Refining an antibody Fv against ferrous iron transport protein A

A loop with small side chains and a lone aromatic ring gives an antibody little to grip, and charged residues nearby are costly to bury without partners. That was the problem posed by this site on ferrous iron transport protein A from an Oscillospiraceae bacterium. All structures were computed, as was every verdict on whether a change strengthened, weakened or preserved binding; nothing was measured.

The target sequence: MFLSELRDNQSGVISSLNFDADFARRLSDMGFCNGEKVQKTCTAAFGSPMLYSAKDSEVALRRCDASRIEVTL

The starting Fv, numbered sequentially along each chain: VH: QVQLVETGGGLVQPGGSLRLSCEASEITLSDYRMTWVRQAPGKGLEWVSLILDNGETYLSDSLKGRFTVSRDNSKNTMNLEMNSLRAGDTAVYYCARFNIERGRFLDVWGQGTTVTVSS VL: AIQLTQSPSSLSASVGDRVTITCQATHDIYNELNWYQQKPGKAPKLLIYDASNLQTGVPSRFSGSGFGTTFTFTISSLQPEDIATYFCHQVSSDSMIFGPGTKVEIK

Predicted starting complex, target first:
């Protein structure tokens, strides 16, 4: 399933990042990499952007970007 | 099966008020984001309002100050209070569930209730 | 604000014909465009979400494609029960926007 499909407060473990190397590297530097647990903390009123936390960081992702990250529950 | 049923439509004079209700079955409305969408006779669809699962509300800019959306959790209903009604508010009013997980779309719709504003 | 246009505004076709409808957005919306069917006197029904994903229970003759600003909706073989108006739809950061609709009739 995709990261965008988590409900608020639901967590998943990243299994794939489907981005160019530059963007994938920036996410990885913030703790968004394969094997890491991430939680969707909230979703904007109209469903984008979405706020995610991993360990020590929080990232707001557009729905289109969050839908390119695969997770397992 | 999830169903949404709108009630409260009718004939009203300009300047009048109406309260529409949307009752849900098979779901608890406070678990979802819900919308009102309207359609004037022979016209397209126009977004009216959004109420979040946490109770926050949003209205179309053109309707702010005249319309209010609310939820009554004890009755499992969403309500649209319409004031200072005009001929341009004549429409079928639909309630719909707003999905945000698999995409941003309206996956369940009621049958609609008709509001007619005329003298 | 994002605006949606649709073409054509109406069409007539024979049973079995391929029908194509286009939706254009004024700004890049990635793949986040939905298609609804509204039969006469009925509520809209979701057919396609995120440009190309078929909603559960929707017949496979319906399909969609597109990315960015231009999107296409296709009925591969028009059936009598497909008489309806078809709307594209997009959700912005502060509103929901519908296209003006395309009315489909049988000749």
């Amino acid at each position: 399933m995709f990261l965008s499909e988590l409900r608020d407060n639901q967590s998943g473990v990243i299994s794939s990042l489907n981005f160019d190397a530059d963007f994938a590297r920036r996410l990885s530097d913030m703790g968004f990499c394969n094997g890491e647990k991430v939680q969707k903390t909230c979703t904007a009123a109209f469903g984008s952007p979405m706020l995610y936390s991993a360990k020590d960081s929080e990232v707001a992702l557009r729905r289109c970007d969050a839908s390119r990250i695969e997770v397992t529950l | 099966q999830v169903q949404l049923v709108e009630t409260g439509g009718g004939l009203v004079q300009p300047g009048g008020s109406l309260r529409l209700s949307c009752e849900a079955s098979e779901i608890t409305l406070s678990d979802y984001r819900m919308t009102w969408v309207r359609q004037a006779p022979g016209k397209g669809l126009e977004w009216v309002s959004l109420i979040l699962d946490n109770g926050e509300t949003y209205l179309s800019d053109s309707l702010k100050g005249r319309f209010t959306v609310s939820r009554d959790n004890s009755k499992n209903t969403m309500n649209l209070e319409m004031n200072s009604l005009r001929a341009g508010d004549t429409a079928v009013y639909y309630c719909a569930r707003f999905n945000i997980e698999r995409g941003r779309f309206l996956d369940v719709w009621g049958q609609g209730t008709t509001v007619t504003v005329s003298s | 604000a994002i605006q949606l246009t649709q073409s054509p505004s109406s069409l007539s076709a024979s049973v079995g014909d391929r029908v194509t409808i286009t939706c254009q957005a004024t700004h890049d919306i990635y793949n986040e465009l939905n298609w609804y069917q509204q039969k006469p006197g009925k509520a809209p029904k979701l057919l396609i979400y995120d440009a190309s994903n078929l909603q559960t229970g929707v017949p496979s003759r319906f399909s969609g494609s597109g990315f960015g600003t231009t999107f296409t909706f296709t009925i591969s073989s028009l059936q009598p029960e497909d008489i309806a108006t078809y709307f594209c739809h997009q959700v912005s950061s502060d509103s929901m926007i519908f296209g003006p609709g395309t009315k489909v009739e049988i000749k």

In the starting model, the target's Phe46 lay among heavy-chain Trp47, Leu50, Tyr58 and Phe98 and light-chain Val91. Heavy-chain Arg33 hydrogen-bonded to the target backbone at Thr43, Ala44 and Ala45, and heavy-chain Arg104 did so at Phe46. On a nearby target helix, Arg63 formed a salt bridge with light-chain Asp50. This design was the initial template, the best design so far, on which each new variant was built.

Heavy-chain R102L, in CDR-H3, left predicted affinity about level with the template's. The arginine had only grazed the target's Glu5 and Arg63, and the leucine grazed Arg63 alone. With so little contact there was apparently little to lose, and the template stayed.

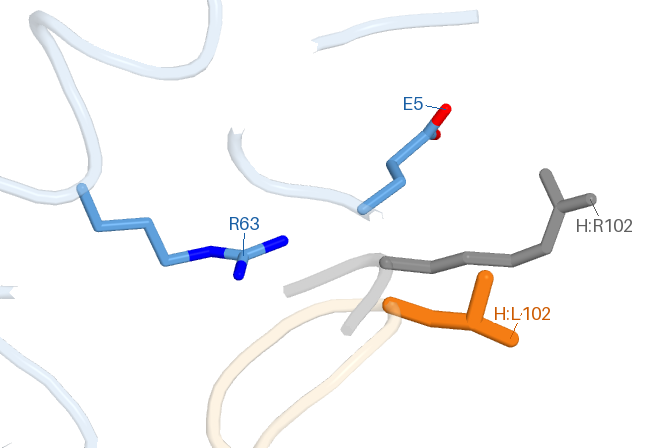
Heavy-chain R102L near target Glu5 and Arg63, with the old side chain in gray, the new one in orange and target residues in blue. Each close-up shows one of several predicted models, with close polar atoms joined by dashes; the discussion ignores those that don't recur across predictions.

Heavy-chain E101D, also in CDR-H3, made modelled binding essentially no different. Glutamate had rested against the target's Glu5 and Arg7, whereas the shorter aspartate gave up those contacts and hydrogen-bonded to Arg63 through its backbone. The charge was conserved and the exchange seemed an even one, so it was not kept.

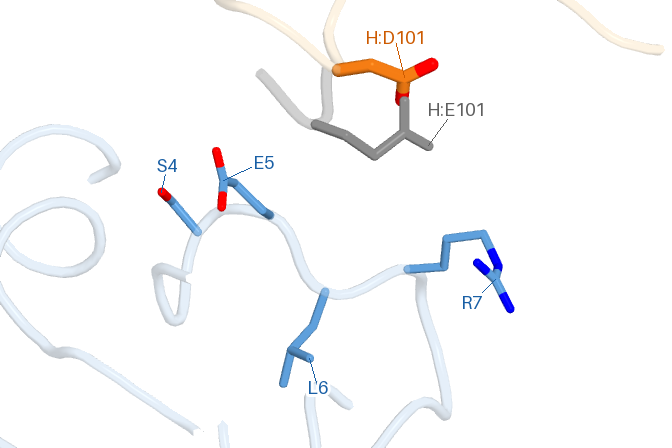
Heavy-chain E101D beside target Ser4, Glu5, Leu6 and Arg7.

Light-chain S93D, in CDR-L3, was predicted to be a stronger binder and became the template. Serine had brushed the target's Phe46, aspartate brushed both Phe46 and Ser48, and heavy-chain Arg104 lost its packing against Ser48. These contacts did not explain the gain. Added negative charge might suit a site rich in arginines, but no new salt bridge appeared at this position.

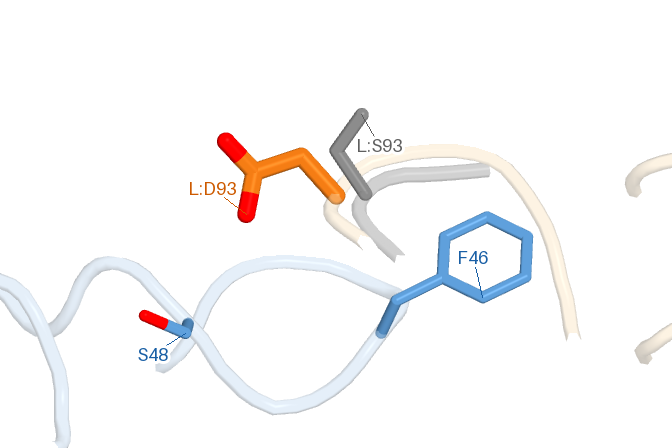
Light-chain S93D with target Phe46 and Ser48.

After heavy-chain I100D, the binder showed a loss in computed affinity, and the change was dropped. This CDR-H3 isoleucine had packed against the target's Thr43 and Gly47. Aspartate kept only a backbone hydrogen bond to Arg63, and heavy-chain Leu50 slipped off Ala45. A carboxylate, which is expensive to strip of water, was probably a poor substitute for hydrocarbon on this uncharged patch.

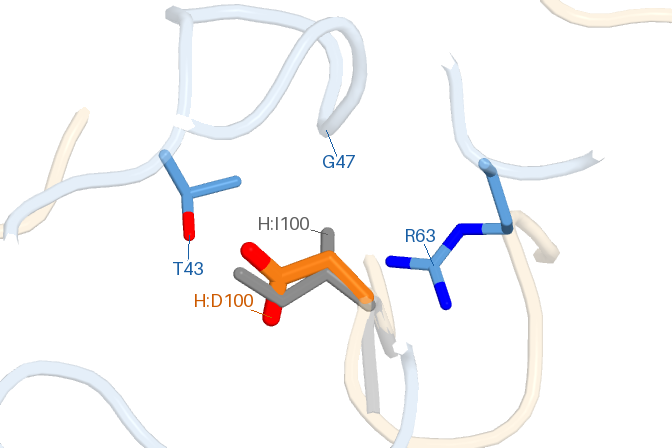
Heavy-chain I100D with target Thr43, Gly47 and Arg63.

Heavy-chain R33N, I100L and R104S together severely hindered predicted binding and were discarded. Asn33, in CDR-H1, made no steady contact where arginine had bonded to the target backbone. Leu100 reached Gly47 but not Thr43. Ser104, in CDR-H3, kept the bond to the Phe46 backbone and added one to Arg63, but lost the arginine's packing. New light-chain contacts with the target's Arg62 and Ser48 did not compensate. The lost backbone bonds were a plausible cause, though this variant could not apportion blame.

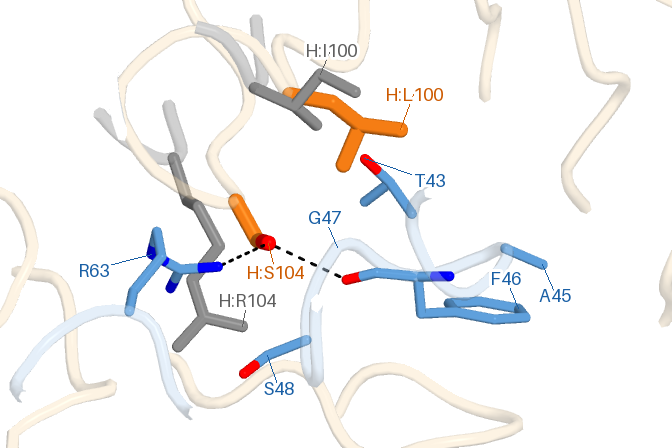
Heavy-chain R104S and I100L with target Thr43, Ala45, Phe46, Gly47, Ser48 and Arg63.

With heavy-chain Y58M, in CDR-H2, expected affinity stood about where it had been. Methionine covered the target's Ala45 and Phe46 just as tyrosine had, suggesting that nonpolar surface mattered more here than the ring or its hydroxyl. The template retained tyrosine.

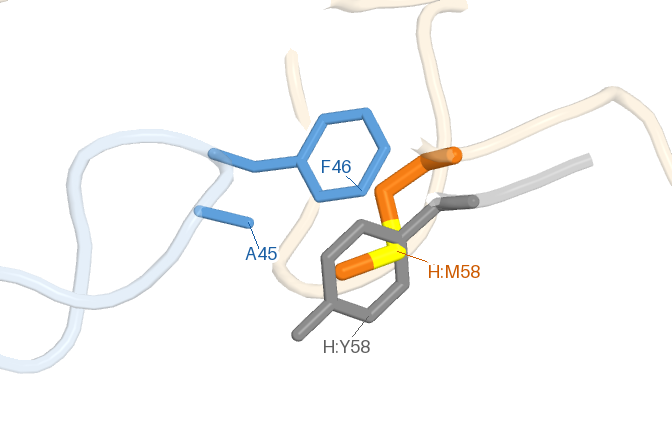
Heavy-chain Y58M against target Ala45 and Phe46.

Light-chain M96V, in CDR-L3, made no real difference to predicted binding. Valine packed against the target's Phe46, which methionine had only skimmed, but the closer contact brought no evident benefit and was not adopted.

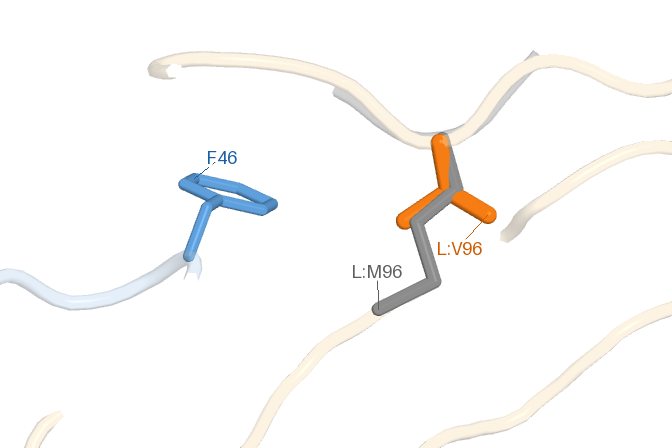
Light-chain M96V beside target Phe46.

Heavy-chain E101Q gave a stronger binder by prediction and was carried forward. In the current template, glutamate had a salt bridge to the target's Arg7 and a backbone hydrogen bond to Arg63. Glutamine lost both and simply lay against Arg7, so the contacts alone did not account for the improvement. Since aspartate had offered no gain, one reading was that removing negative charge near the target's Glu5 was worth more than an exposed salt bridge.

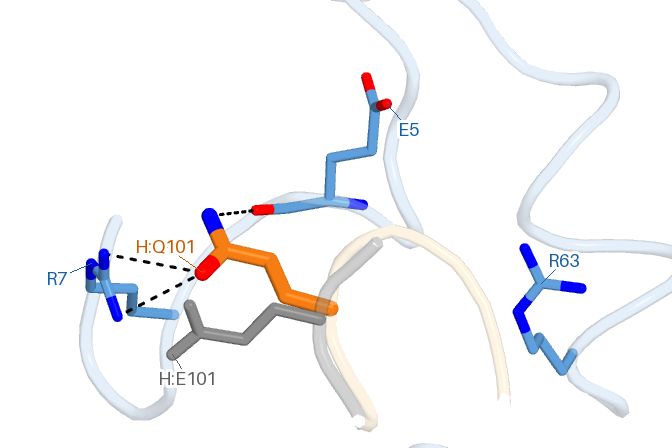
Heavy-chain E101Q among target Glu5, Arg7 and Arg63.

After heavy-chain L52T, in CDR-H2, modelled affinity was roughly at parity with the template. Threonine still touched the target's Ala45, and heavy-chain Arg33 now packed there too. A smaller side chain seemed sufficient against an alanine methyl, but leucine stayed.

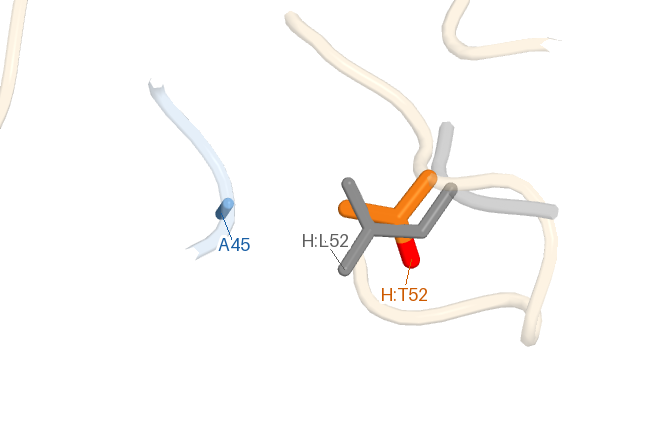
Heavy-chain L52T next to target Ala45.

Heavy-chain R33S hindered predicted binding badly and was rejected. Serine made no steady contact, so the hydrogen bonds to the backbone of the target's Thr43, Ala44 and Ala45 vanished. Heavy-chain Leu50 also lost Ala45, and heavy-chain Ile100 lost Thr43. Arginine has the reach and the donors to engage several carbonyls at once, and it probably held the loop in place for its neighbours. This single change isolated a loss that the asparagine variant had only suggested.

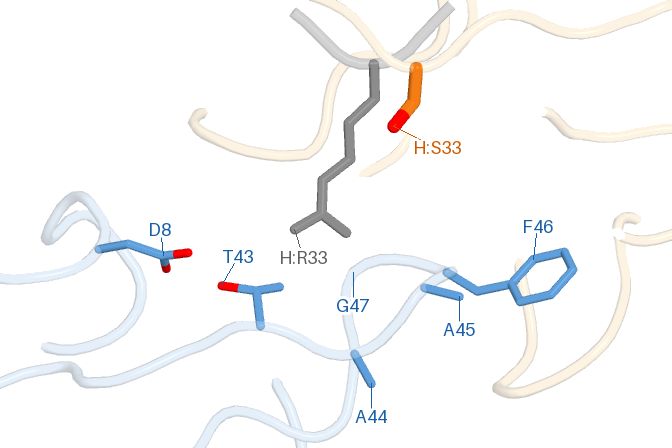
Heavy-chain R33S with target Asp8 and the stretch from Thr43 to Gly47.

Combining heavy-chain I100N with light-chain D50Y and S95I put computed affinity far below the template's, and none was kept. Asn100 retained the target's Thr43 and gained a backbone bond to Arg63, but let go of Gly47. Tyr50, in CDR-L2, merely packed against Arg63 where aspartate had paired with its charge, and the salt bridge from light-chain Glu32 went too. Ile95, in CDR-L3, was as marginal to Phe46 as serine had been. Leaving Arg63 without acidic partners was likely costly, although no change was isolated.

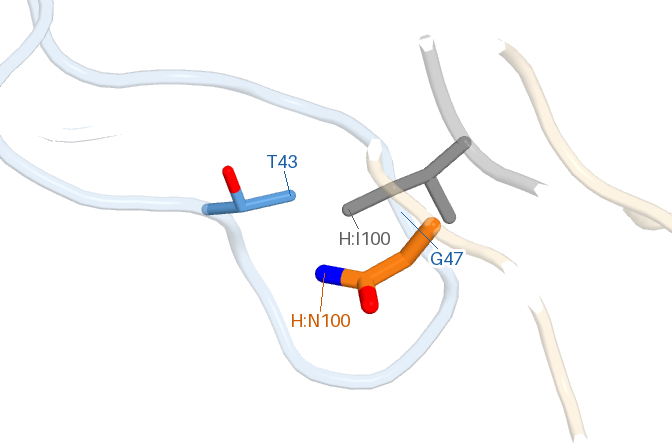
Heavy-chain I100N with target Thr43 and Gly47.

Heavy-chain R33M and G103W with light-chain V91P made predicted binding much weaker, and the set was abandoned. The complex could not be modelled reliably, so the new contacts were unknown. Methionine could not supply Arg33's hydrogen bonds, tryptophan added bulk to CDR-H3 beside the target's Arg63, and proline replaced a CDR-L3 valine that had touched Phe46. Any of these might have contributed.

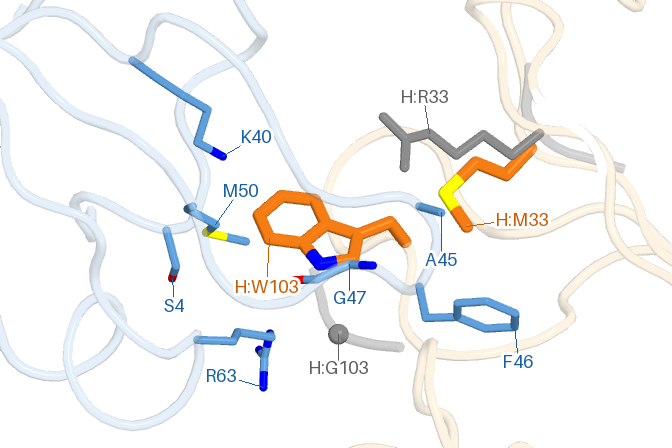
Heavy-chain R33M and G103W, laid onto the earlier design's pose, with target residues including Ala45, Phe46, Gly47 and Arg63.

Light-chain S92R, in CDR-L3, was predicted to be a far weaker binder and was set aside. Serine had scarcely reached the target's Phe46, while arginine brought positive charge close to the target's Arg62. Light-chain Glu32 and Asp50 both lost their salt bridges to Arg63, and light-chain Val91 lost Phe46. Repulsion had probably displaced the light chain, so that a peripheral change disturbed central contacts.

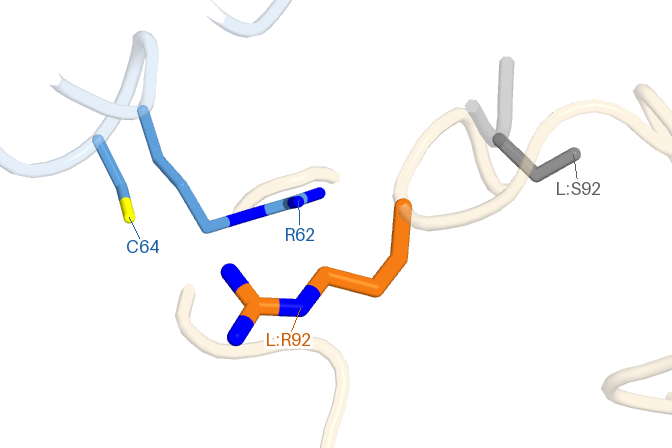
Light-chain S92R near target Arg62 and Cys64.

After heavy-chain R102Y and F105N with light-chain Y30D, the binder showed a gain in predicted affinity, and all three entered the template. Tyr102 packed against the target's Glu5 in place of arginine's backbone bond to Arg63. Position 105, in CDR-H3, had no steady target contact before or after. Asp30, in CDR-L1, preserved tyrosine's contact with Cys64 and added a salt bridge to Arg68. That pairing was an attractive explanation, but the credit belonged to the set.

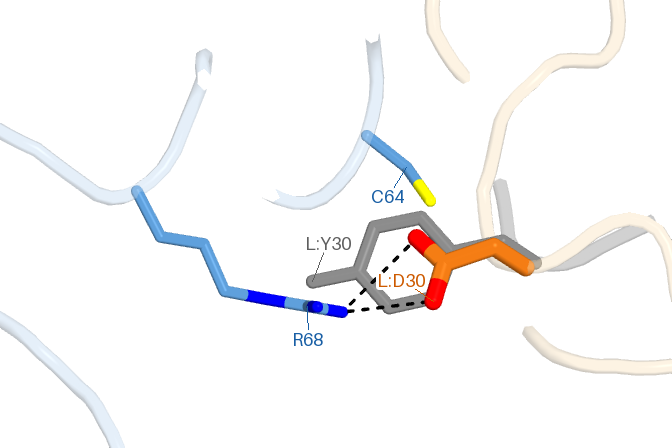
Light-chain Y30D with target Cys64 and Arg68.

Heavy-chain Y58V and Q101W with light-chain D94W greatly hindered modelled binding, and the template stood. Val58 kept the target's Phe46 but, unlike tyrosine or methionine, missed Ala45. Trp101 lay against Arg7, giving up the hydrogen bond that glutamine now made to the Glu5 backbone. Trp94, in CDR-L3, only grazed Phe46, as aspartate had, while removing a negative charge. The individual costs could not be separated.

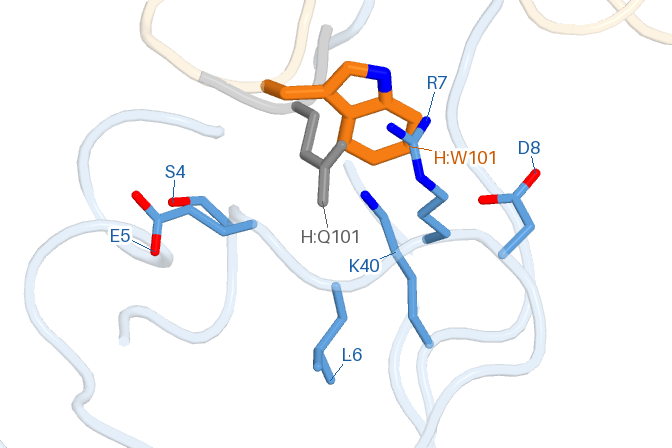
Heavy-chain Q101W with target Ser4 through Asp8 and Lys40.

The best design carried heavy-chain E101Q, R102Y and F105N and light-chain Y30D and S93D. It was predicted to bind far better than the starting Fv, with a confidently modelled interface.

Its sequence: VH: QVQLVETGGGLVQPGGSLRLSCEASEITLSDYRMTWVRQAPGKGLEWVSLILDNGETYLSDSLKGRFTVSRDNSKNTMNLEMNSLRAGDTAVYYCARFNIQYGRNLDVWGQGTTVTVSS VL: AIQLTQSPSSLSASVGDRVTITCQATHDIDNELNWYQQKPGKAPKLLIYDASNLQTGVPSRFSGSGFGTTFTFTISSLQPEDIATYFCHQVSDDSMIFGPGTKVEIK

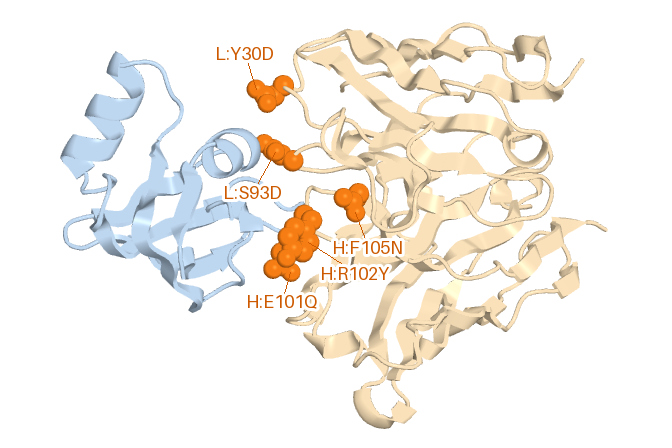
The final complex, with the target in pale blue, the binder in pale orange and side chains that differ from the start as orange spheres.

For this target, the predictions favored an arginine at heavy-chain 33 to hold the backbone from Thr43 to Ala45, and a hydrophobic side chain such as isoleucine at heavy-chain 100 over Thr43 and Gly47. The best models enclosed Ala45 and Phe46 with heavy-chain Trp47, Leu50, Leu52, Tyr58 and Phe98 and light-chain Val91, with Arg104 of the heavy chain bonded to the Phe46 backbone. Threonine at heavy-chain 52 and methionine at 58 were tolerated. Near the target's Glu5, neutral glutamine at heavy-chain 101 was preferred to an acid. On the light chain, the favored pattern was acidic: Glu32 and Asp50 for the target's Arg63, Asp93 at the periphery and, less certainly, Asp30 for Arg68. The predictions argued against replacing heavy-chain Arg33, putting a carboxylate at heavy-chain 100, depriving the target's Arg63 of its acidic partners, or bringing positive charge near its Arg62.